The binder covered a surface of a bacterial nucleotidyltransferase family protein formed by the N-terminal segment, a glycine- and proline-containing loop, and a helix near the C-terminus. All structures and outcomes were computed, and none was measured experimentally.

Target sequence: MGPISHSQVEELRDALQRHSVQYLFIGKTGALLHGFPDTTQDADVFVHKTARNGQAAVNALQELGFELTPQQIAEIRRGKDFVQLKNGPFDVDLVFAPDGIERFEDAWRRGADIDGYPVCSMDDIIASKRASNRAKDRETLPRLRSFRDYLREPGRARHPRLPQLPARDQER

Starting minibinder, 77 residues: MSETKKKLEEMKKYLEDVLKNSGIDPDSPPGKYLKDMISLIDETLKKYPDDEKQLSTSLQLTTLAYKKFKKYLEARQ

Predicted structure:
């Protein structure tokens, strides 16, 4: 199984947007969209935990050709903390409660529109990897911190802010 | 040798020249960013020399990273 391609990340974005899913790219996928030079097997997506948004995510994934089991559909609808999807055109990790980030709305406010992709800030990406404390994440963290420091240097153009979330999707 | 593999090797040589000739401290954050781009290419060529999908993915990623880095270099002038 090879790494996820840029076109597959684009297809995921487009399906999520067509179904009005509130989400942010996170993890190494988010870092790659910021320009971090690495590869990843999975698309990592932080999904706003609401019943309506969970159903929208199910619909978007089914449009992409994911064959979701009834258990997976139920898990996504209720916003189980982590749902790993391996039975589709590419691997997707849905994260409803990433470690190190308390509220989706706060991550959204800190996030950015990077070339049409809604992406968590590098600070939030790093915080979620530090809090997970996996051996693999510990090896990547110094490189991510150096990359964030590079992004903070003067003279770099800023990315646009994300538009405000609709009020009804700001409930807990 | 595939056309994608040639492009990766050319990109690596170019990035090495930038690192060598730019006056950027190799241990600074921008220097480390250049080194990470070079390392991605090296790992790809070593591990997947004939895997066109892996070669193409790494070329796309390093091209994107360098386009962002080039804007940084131009802003410093």
């Amino acid at each position: 199984m090879g790494p996820i391609s840029h076109s597959q990340v684009e297809e995921l974005r487009d399906a999520l947007q067509r179904h009005s899913v509130q989400y942010l790219f996170i993890g190494k996928t988010g870092a790659l969209l910021h320009g971090f030079p690495d590869t990843t097997q999975d698309a990592d997506v932080f999904v706003h935990k609401t019943a309506r948004n969970g159903q929208a995510a199910v619909n978007a994934l089914q449009e992409l050709g994911f064959e979701l089991t009834p258990q997976q559909i139920a898990e996504i609808r209720r916003g189980k903390d982590f749902v790993q999807l391996k039975n589709g055109p590419f691997d997707v990790d849905l994260v409803f409660a990433p470690d190190g980030i308390e509220r989706f709305e706060d991550a959204w406010r800190r996030g950015a529109d990077i070339d049409g992709y809604p992406v968590c800030s590098m600070d939030d990406i790093i915080a979620s990897k530090r809090a997970s404390n996996r051996a693999k994440d510990r090896e990547t963290l110094p490189r991510l911190r150096s990359f964030r420091d590079y992004l903070r240097e003067p003279g770099r153009a800023r990315h646009p802010r994300l538009p405000q979330l609709p009020a009804r999707d700001q409930e807990r | 040798m595939s056309e994608t593999k040639k492009k990766l090797e050319e990109m690596k040589k170019y990035l090495e020249d930038v690192l060598k000739n730019s006056g950027i401290d190799p241990d600074s954050p921008p220097g480390k960013y250049l080194k990470d781009m070079i390392s991605l290419i090296d790992e790809t060529l070593k591990k997947y020399p004939d895997d066109e999908k892996q070669l193409s993915t790494s070329l796309q990623l390093t091209t994107l990273a360098y386009k962002k880095f080039k804007k940084y270099l131009e802003a410093r002038q």

The binder's second and third helices faced this surface. Each candidate carried substitutions in the binder and was compared with the parent sequence, the best design up to that point.

## Candidate 1: Y33F

Binder Tyr33, in helix 2, packed against target Gly35, Pro37, Phe147 and Tyr150 and hydrogen-bonded to the Gly35 backbone. Y33F ranked worse. Phenylalanine kept the other contacts but lost Gly35, suggesting that the ring suited this site less well without its hydroxyl.

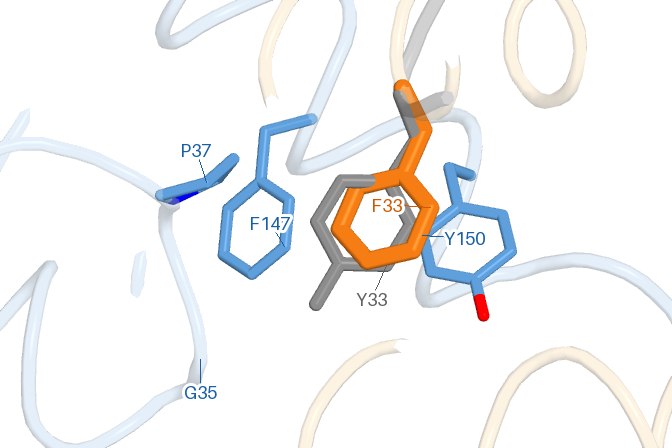
Y33F beside target Gly35, Pro37, Phe147 and Tyr150, with the old side chain gray, the new one orange and target residues blue. Throughout, dashed lines are the polar contacts of just the one model drawn; the text goes by what most predictions agree on, which may be fewer bonds.

## Candidate 2: Y33L

Y33L replaced the same tyrosine with an aliphatic residue. Predicted affinity rose, and this became the parent sequence. Leucine touched the same three target residues as phenylalanine, so the hydrogen bond was dispensable. Its branched shape may have fitted this hydrophobic patch better.

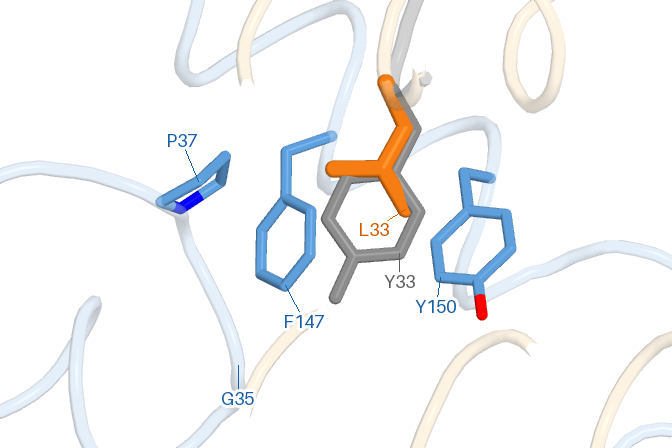
Y33L with target Gly35, Pro37, Phe147 and Tyr150.

## Candidate 3: K32L

Binder Lys32, in helix 2, only grazed target Ser146. K32L was predicted to be tolerated, without a gain, and was not kept. Leucine was equally peripheral, suggesting that the charge mattered little.

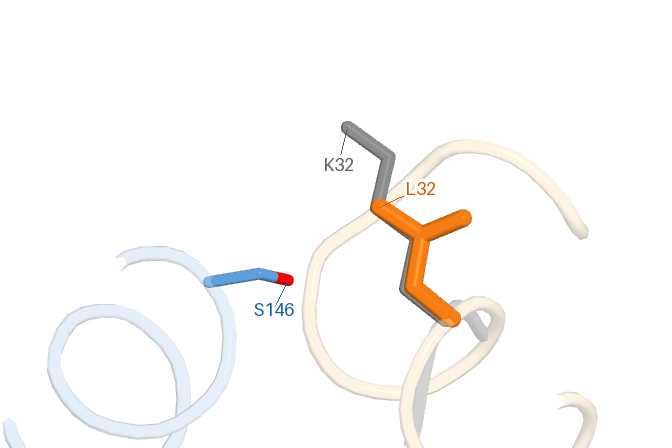
K32L next to target Ser146.

## Candidate 4: F69L

Binder Phe69, in helix 3, rested on target Tyr150. F69L ranked worse. Leucine still packed there and its backbone hydrogen-bonded to Tyr150, but contacts shifted elsewhere, and packing on target Asp149 and Arg143 was lost. The aromatic ring may have seated the binder better.

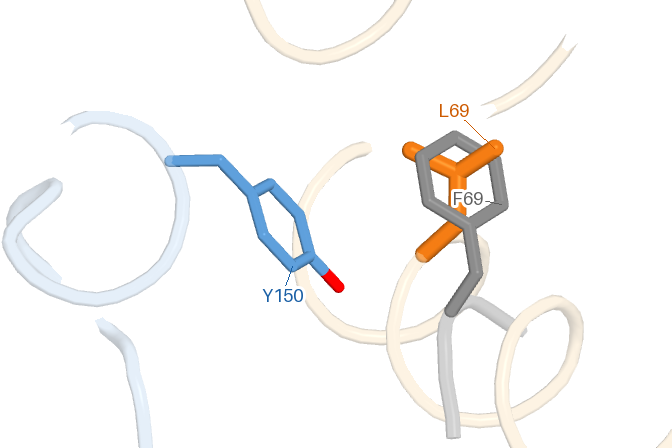
F69L against target Tyr150.

## Candidate 5: K32S

K32S shortened the lysine at the edge of target Ser146. Predicted affinity fell. Serine still grazed that residue, but binder Pro30, Thr57 and Leu61 lost their packing. Serine favors helices less than lysine or leucine does, which could explain an effect at a distance.

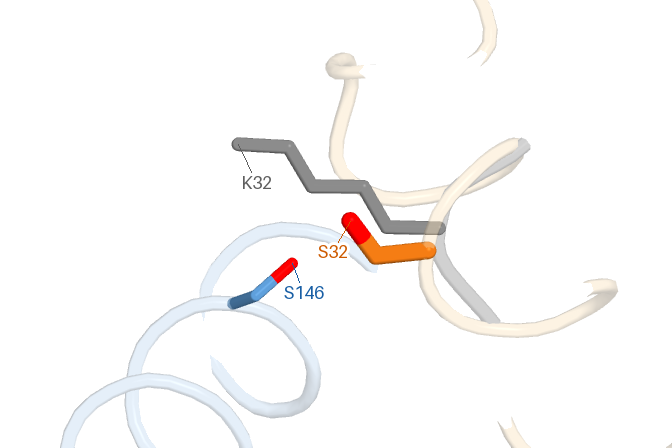
K32S next to target Ser146.

## Candidate 6: L33W+Y72D

Binder Leu33 lay on target Pro37, Phe147 and Tyr150, while binder Tyr72 packed on Tyr150 and Glu153 and hydrogen-bonded to the latter. L33W+Y72D ranked far worse. No reliable complex was modelled. Tryptophan may have crowded the patch, or aspartate may have forfeited packing and repelled Glu153.

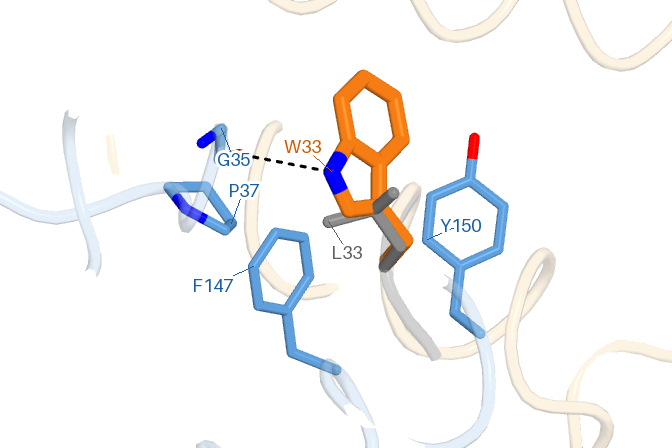
L33W with target Gly35, Pro37, Phe147 and Tyr150.

## Candidate 7: D36P+Q54N+T57V+Q60M

Binder Asp36 formed a salt bridge with target Arg143. In helix 3, Gln54 and Thr57 packed on target Pro3, and Gln60 brushed target His6. Together, the four substitutions were predicted to be severely damaging. The binder's placement became uncertain. Proline within helix 2 was a plausible liability, though this candidate could not isolate it.

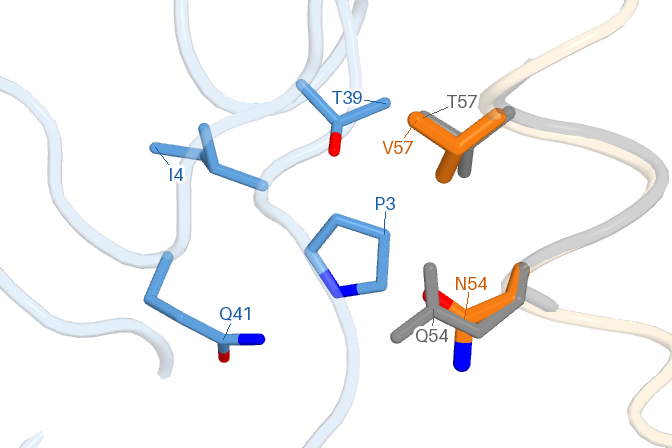
Q54N and T57V, laid onto the parent's pose, with target Pro3, Ile4, Thr39 and Gln41.

## Candidate 8: D36N+L40Y+A65V+R76L

Binder Asp36 and Arg76 formed salt bridges with target Arg143 and Glu153, respectively. Binder Leu40 and Ala65 both touched target Pro37, and Leu40 also reached Asp38. Predicted affinity fell sharply, and no dependable binding mode emerged. Removing two charge pairs or adding bulk around Pro37 could have been responsible.

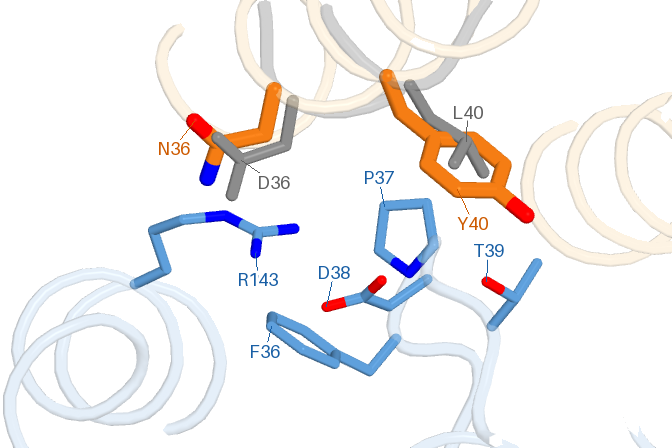
L40Y and D36N, laid onto the parent's pose, with target Phe36, Pro37, Asp38, Thr39 and Arg143.

## Candidate 9: A65N+L73E

In helix 3, binder Ala65 packed on target Pro37, whereas Leu73 had no stable partner. A65N+L73E ranked better and became the parent sequence. Asn65 kept the packing and hydrogen-bonded to the target Gly35 backbone. Glu73 hydrogen-bonded to target Tyr150 and formed a salt bridge with Arg156. The added polar pairings probably helped, but neither substitution was tested alone.

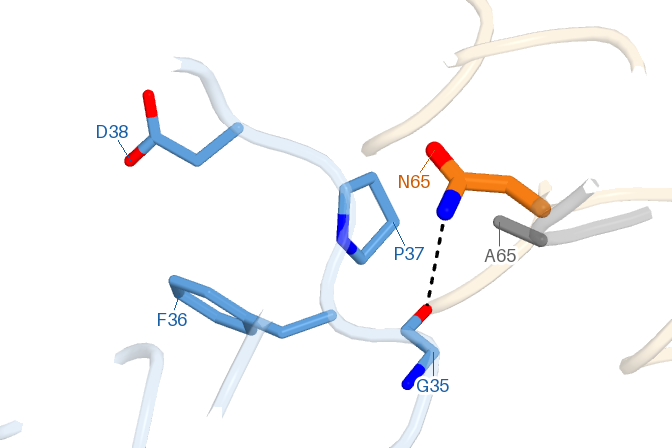
A65N with target Gly35, Phe36, Pro37 and Asp38.

## Candidate 10: T57V

Binder Thr57 packed on target Pro3. T57V alone was predicted to be advantageous and was carried forward. Valine touched both Pro3 and Ser5, and a methyl in place of the hydroxyl likely suited the nonpolar proline ring. Any such benefit had been masked in candidate 7.

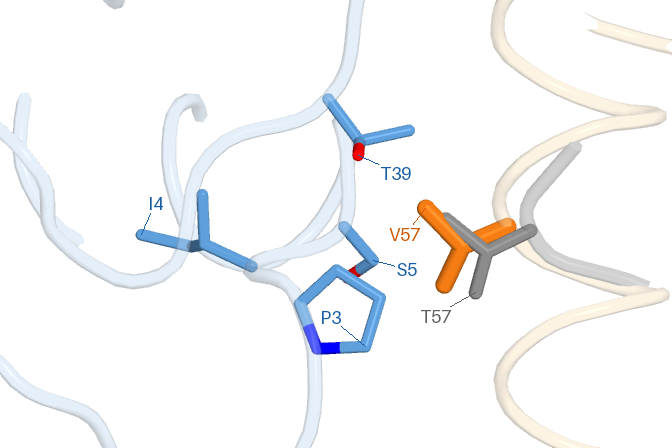
T57V with target Pro3, Ile4, Ser5 and Thr39.

## Candidate 11: L33E+R76M

Binder Leu33 occupied the patch of target Pro37, Phe147 and Tyr150. Binder Arg76 paired with target Glu153 while lying against the like-charged Arg156. L33E+R76M ranked far worse and gave no trustworthy complex. Burying a carboxylate among nonpolar groups was the likelier cause, although the lost salt bridge could have contributed.

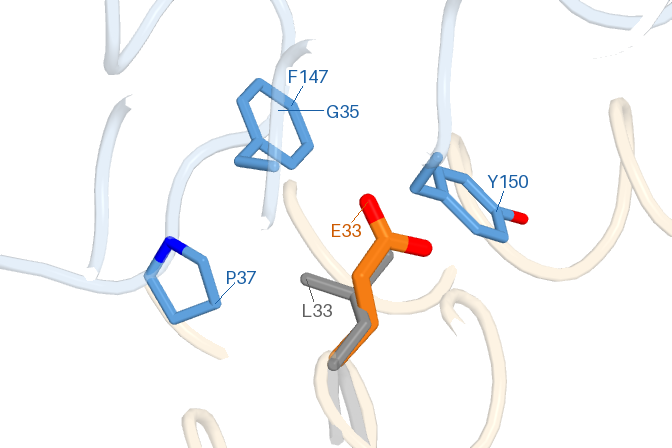
L33E, laid onto the parent's pose, with target Gly35, Pro37, Phe147 and Tyr150.

## Candidate 12: K53Y

Binder Lys53, in helix 3, touched target Gly2. K53Y left predicted affinity about the same and was not adopted. Tyrosine added packing and a hydrogen bond to the backbone at target Pro3, but extra contacts so near a presumably mobile terminus may have been worth little.

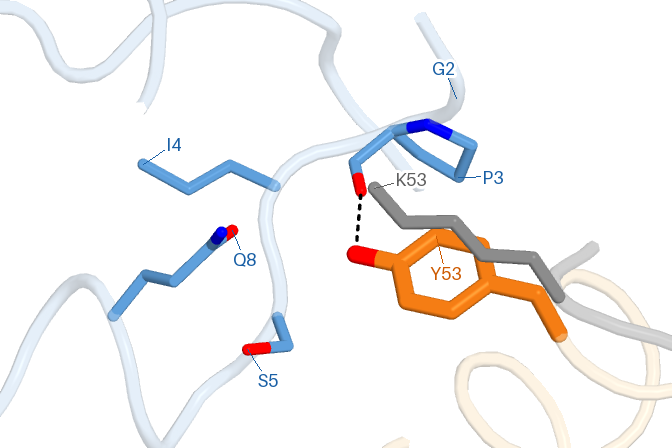
K53Y with target Gly2, Pro3, Ile4, Ser5 and Gln8.

## Candidate 13: R76F

R76F removed the binder arginine lying between target Glu153 and Arg156. The candidate ranked level with the parent sequence, which was retained. Phenylalanine packed on both residues, so losing an attraction may have been offset by losing a repulsion.

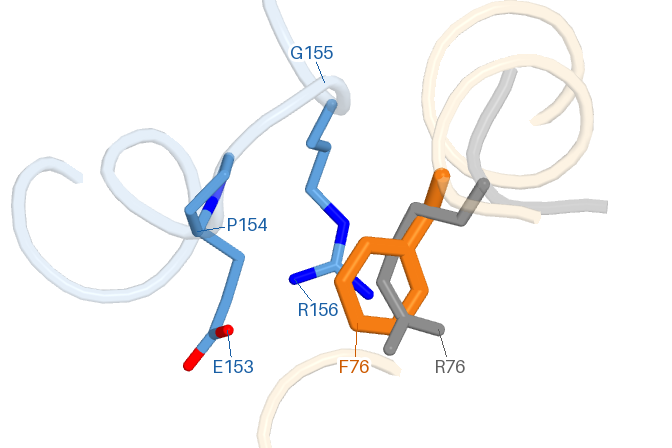
R76F with target Glu153, Pro154, Gly155 and Arg156.

## Candidate 14: A75S

Near the end of helix 3, the backbone of binder Ala75 hydrogen-bonded to target Arg158. A75S was predicted to be damaging. Serine lacked that bond and only skimmed target Gly155 and Arg156, while binder Val57 left target Pro3. A less stable helix end was one possible reason.

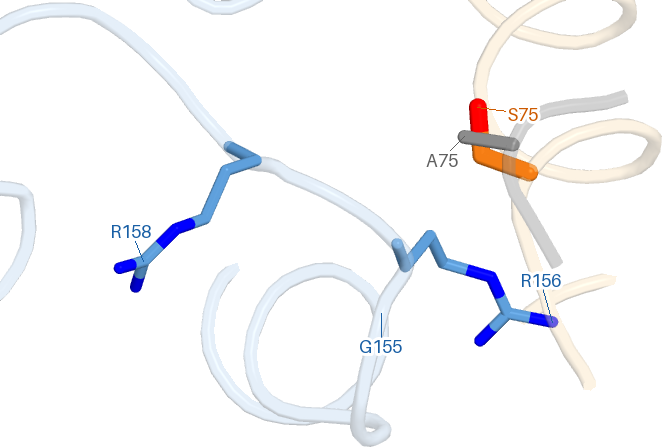
A75S with target Gly155, Arg156 and Arg158.

## Candidate 15: K71V

Binder Lys71, in helix 3, formed a salt bridge with target Asp115. With K71V, predicted affinity fell steeply. Valine found no lasting partner, and binder Val57, Gln60 and Leu61 lost contacts too. Beyond removing a charge, the β-branched residue may have disturbed the helix.

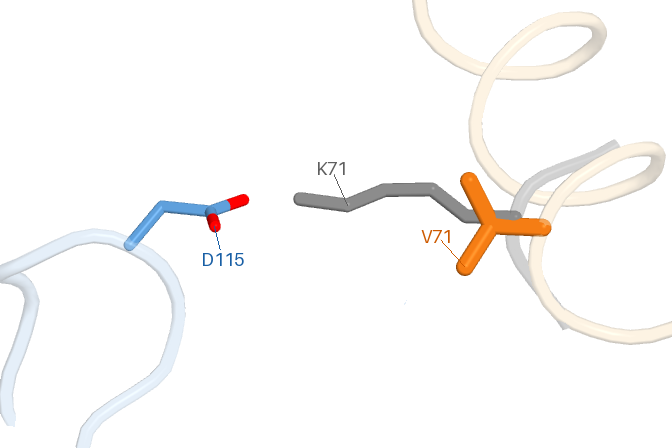
K71V near target Asp115.

## Candidate 16: D36P

Binder Asp36 packed on target Pro37 and paired with Arg143. D36P, now on its own, ranked worse. Proline kept the packing but lost the salt bridge, and contacts rearranged around the target's N-terminus. Both the missing charge and helix distortion probably counted.

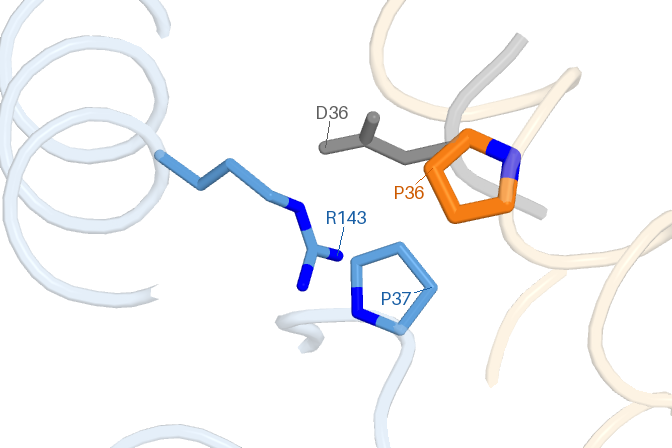
D36P with target Pro37 and Arg143.

## Candidate 17: L61S

Binder Leu61, in helix 3, packed on target Thr39. Predicted affinity rose with L61S, which entered the parent sequence. Serine hydrogen-bonded to the target Asp38 backbone, and binder Gln54 and Val57 both reached Thr39, suggesting that a small polar residue let the helix settle closer. The bridge from binder Lys71 to target Asp115 disappeared, so its loss alone was unlikely to explain candidate 15.

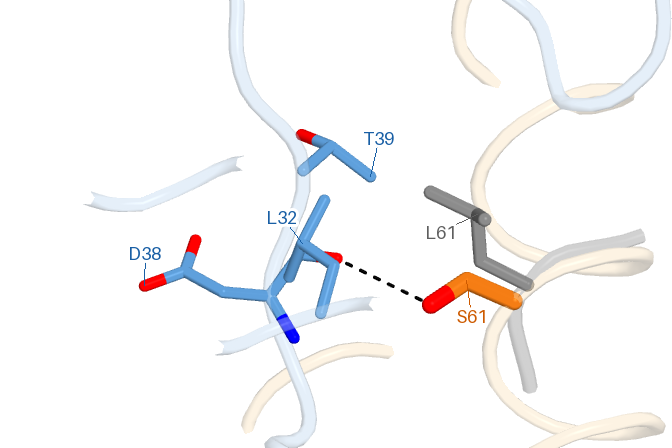
L61S with target Leu32, Asp38 and Thr39.

## Candidate 18: P29L+L33Y+L64Y+N65A

In helix 2, binder Pro29 touched target Tyr150, and Leu33 packed on Pro37, Phe147 and Tyr150. In helix 3, Leu64 touched target His6, and Asn65 packed on Pro37 and hydrogen-bonded to Gly35. The combination ranked better and was adopted.

Leu29 spread across target Ser146, Asp149, Tyr150 and Glu153. The restored Tyr33 regained its bond to the Gly35 backbone, while Ala65 kept only the Pro37 packing. Tyr64 packed on target Leu33 and Gly35 and hydrogen-bonded to the backbone of the former. Broader coverage probably helped, but no single substitution could be credited.

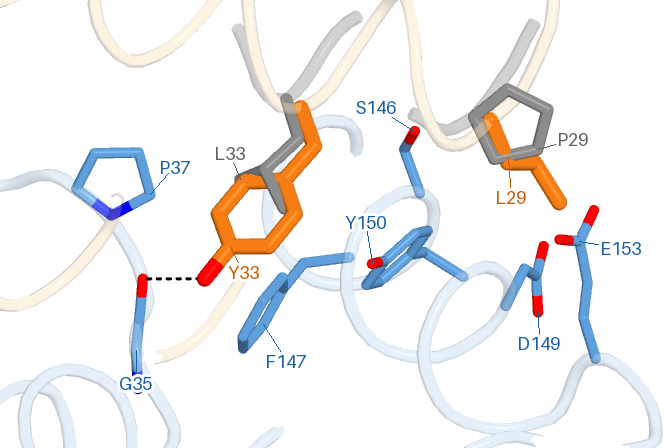
L33Y and P29L with target Gly35, Pro37, Ser146, Phe147, Asp149, Tyr150 and Glu153.

## The final design

Candidate 18 was the best overall and ranked far better than the start, with a confidently predicted interface. It carried P29L+T57V+L61S+L64Y+L73E, as positions 33 and 65 had reverted.

Final sequence: MSETKKKLEEMKKYLEDVLKNSGIDPDSLPGKYLKDMISLIDETLKKYPDDEKQLSVSLQSTTYAYKKFKKYEEARQ

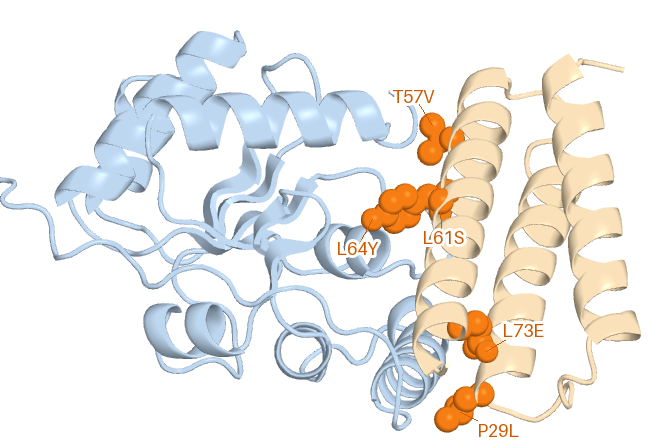
The final complex, with the target pale blue, the binder pale orange and side chains that differ from the start as orange spheres.

The predictions favored hydrophobic coverage of target Pro37, Phe147 and Tyr150. Leucine or tyrosine served at binder position 33, depending on its surroundings, and phenylalanine was preferred to leucine at 69. Binder Leu29 and Tyr72 also covered Tyr150, while Met37, Leu40 and Ala65 surrounded Pro37. At the target's N-terminus, valine was preferred to threonine at binder position 57.

Favored designs also offered hydrogen bonds to the target backbone, from a small serine at 61 and, in the final combination, tyrosines at 33, 64 and 72. Binder Asp36, Lys68 and Glu73 supplied complementary charges for target Arg143, Asp115 and Arg156. Positions 32, 53 and 76 each accepted a larger or more hydrophobic residue without benefit.

The predictions argued against phenylalanine at binder position 33, proline at 36, valine at 71 and serine at 32 or 75. Tryptophan or glutamate at 33 and aspartate at 72 also looked unfavorable, though they were tested only in combinations.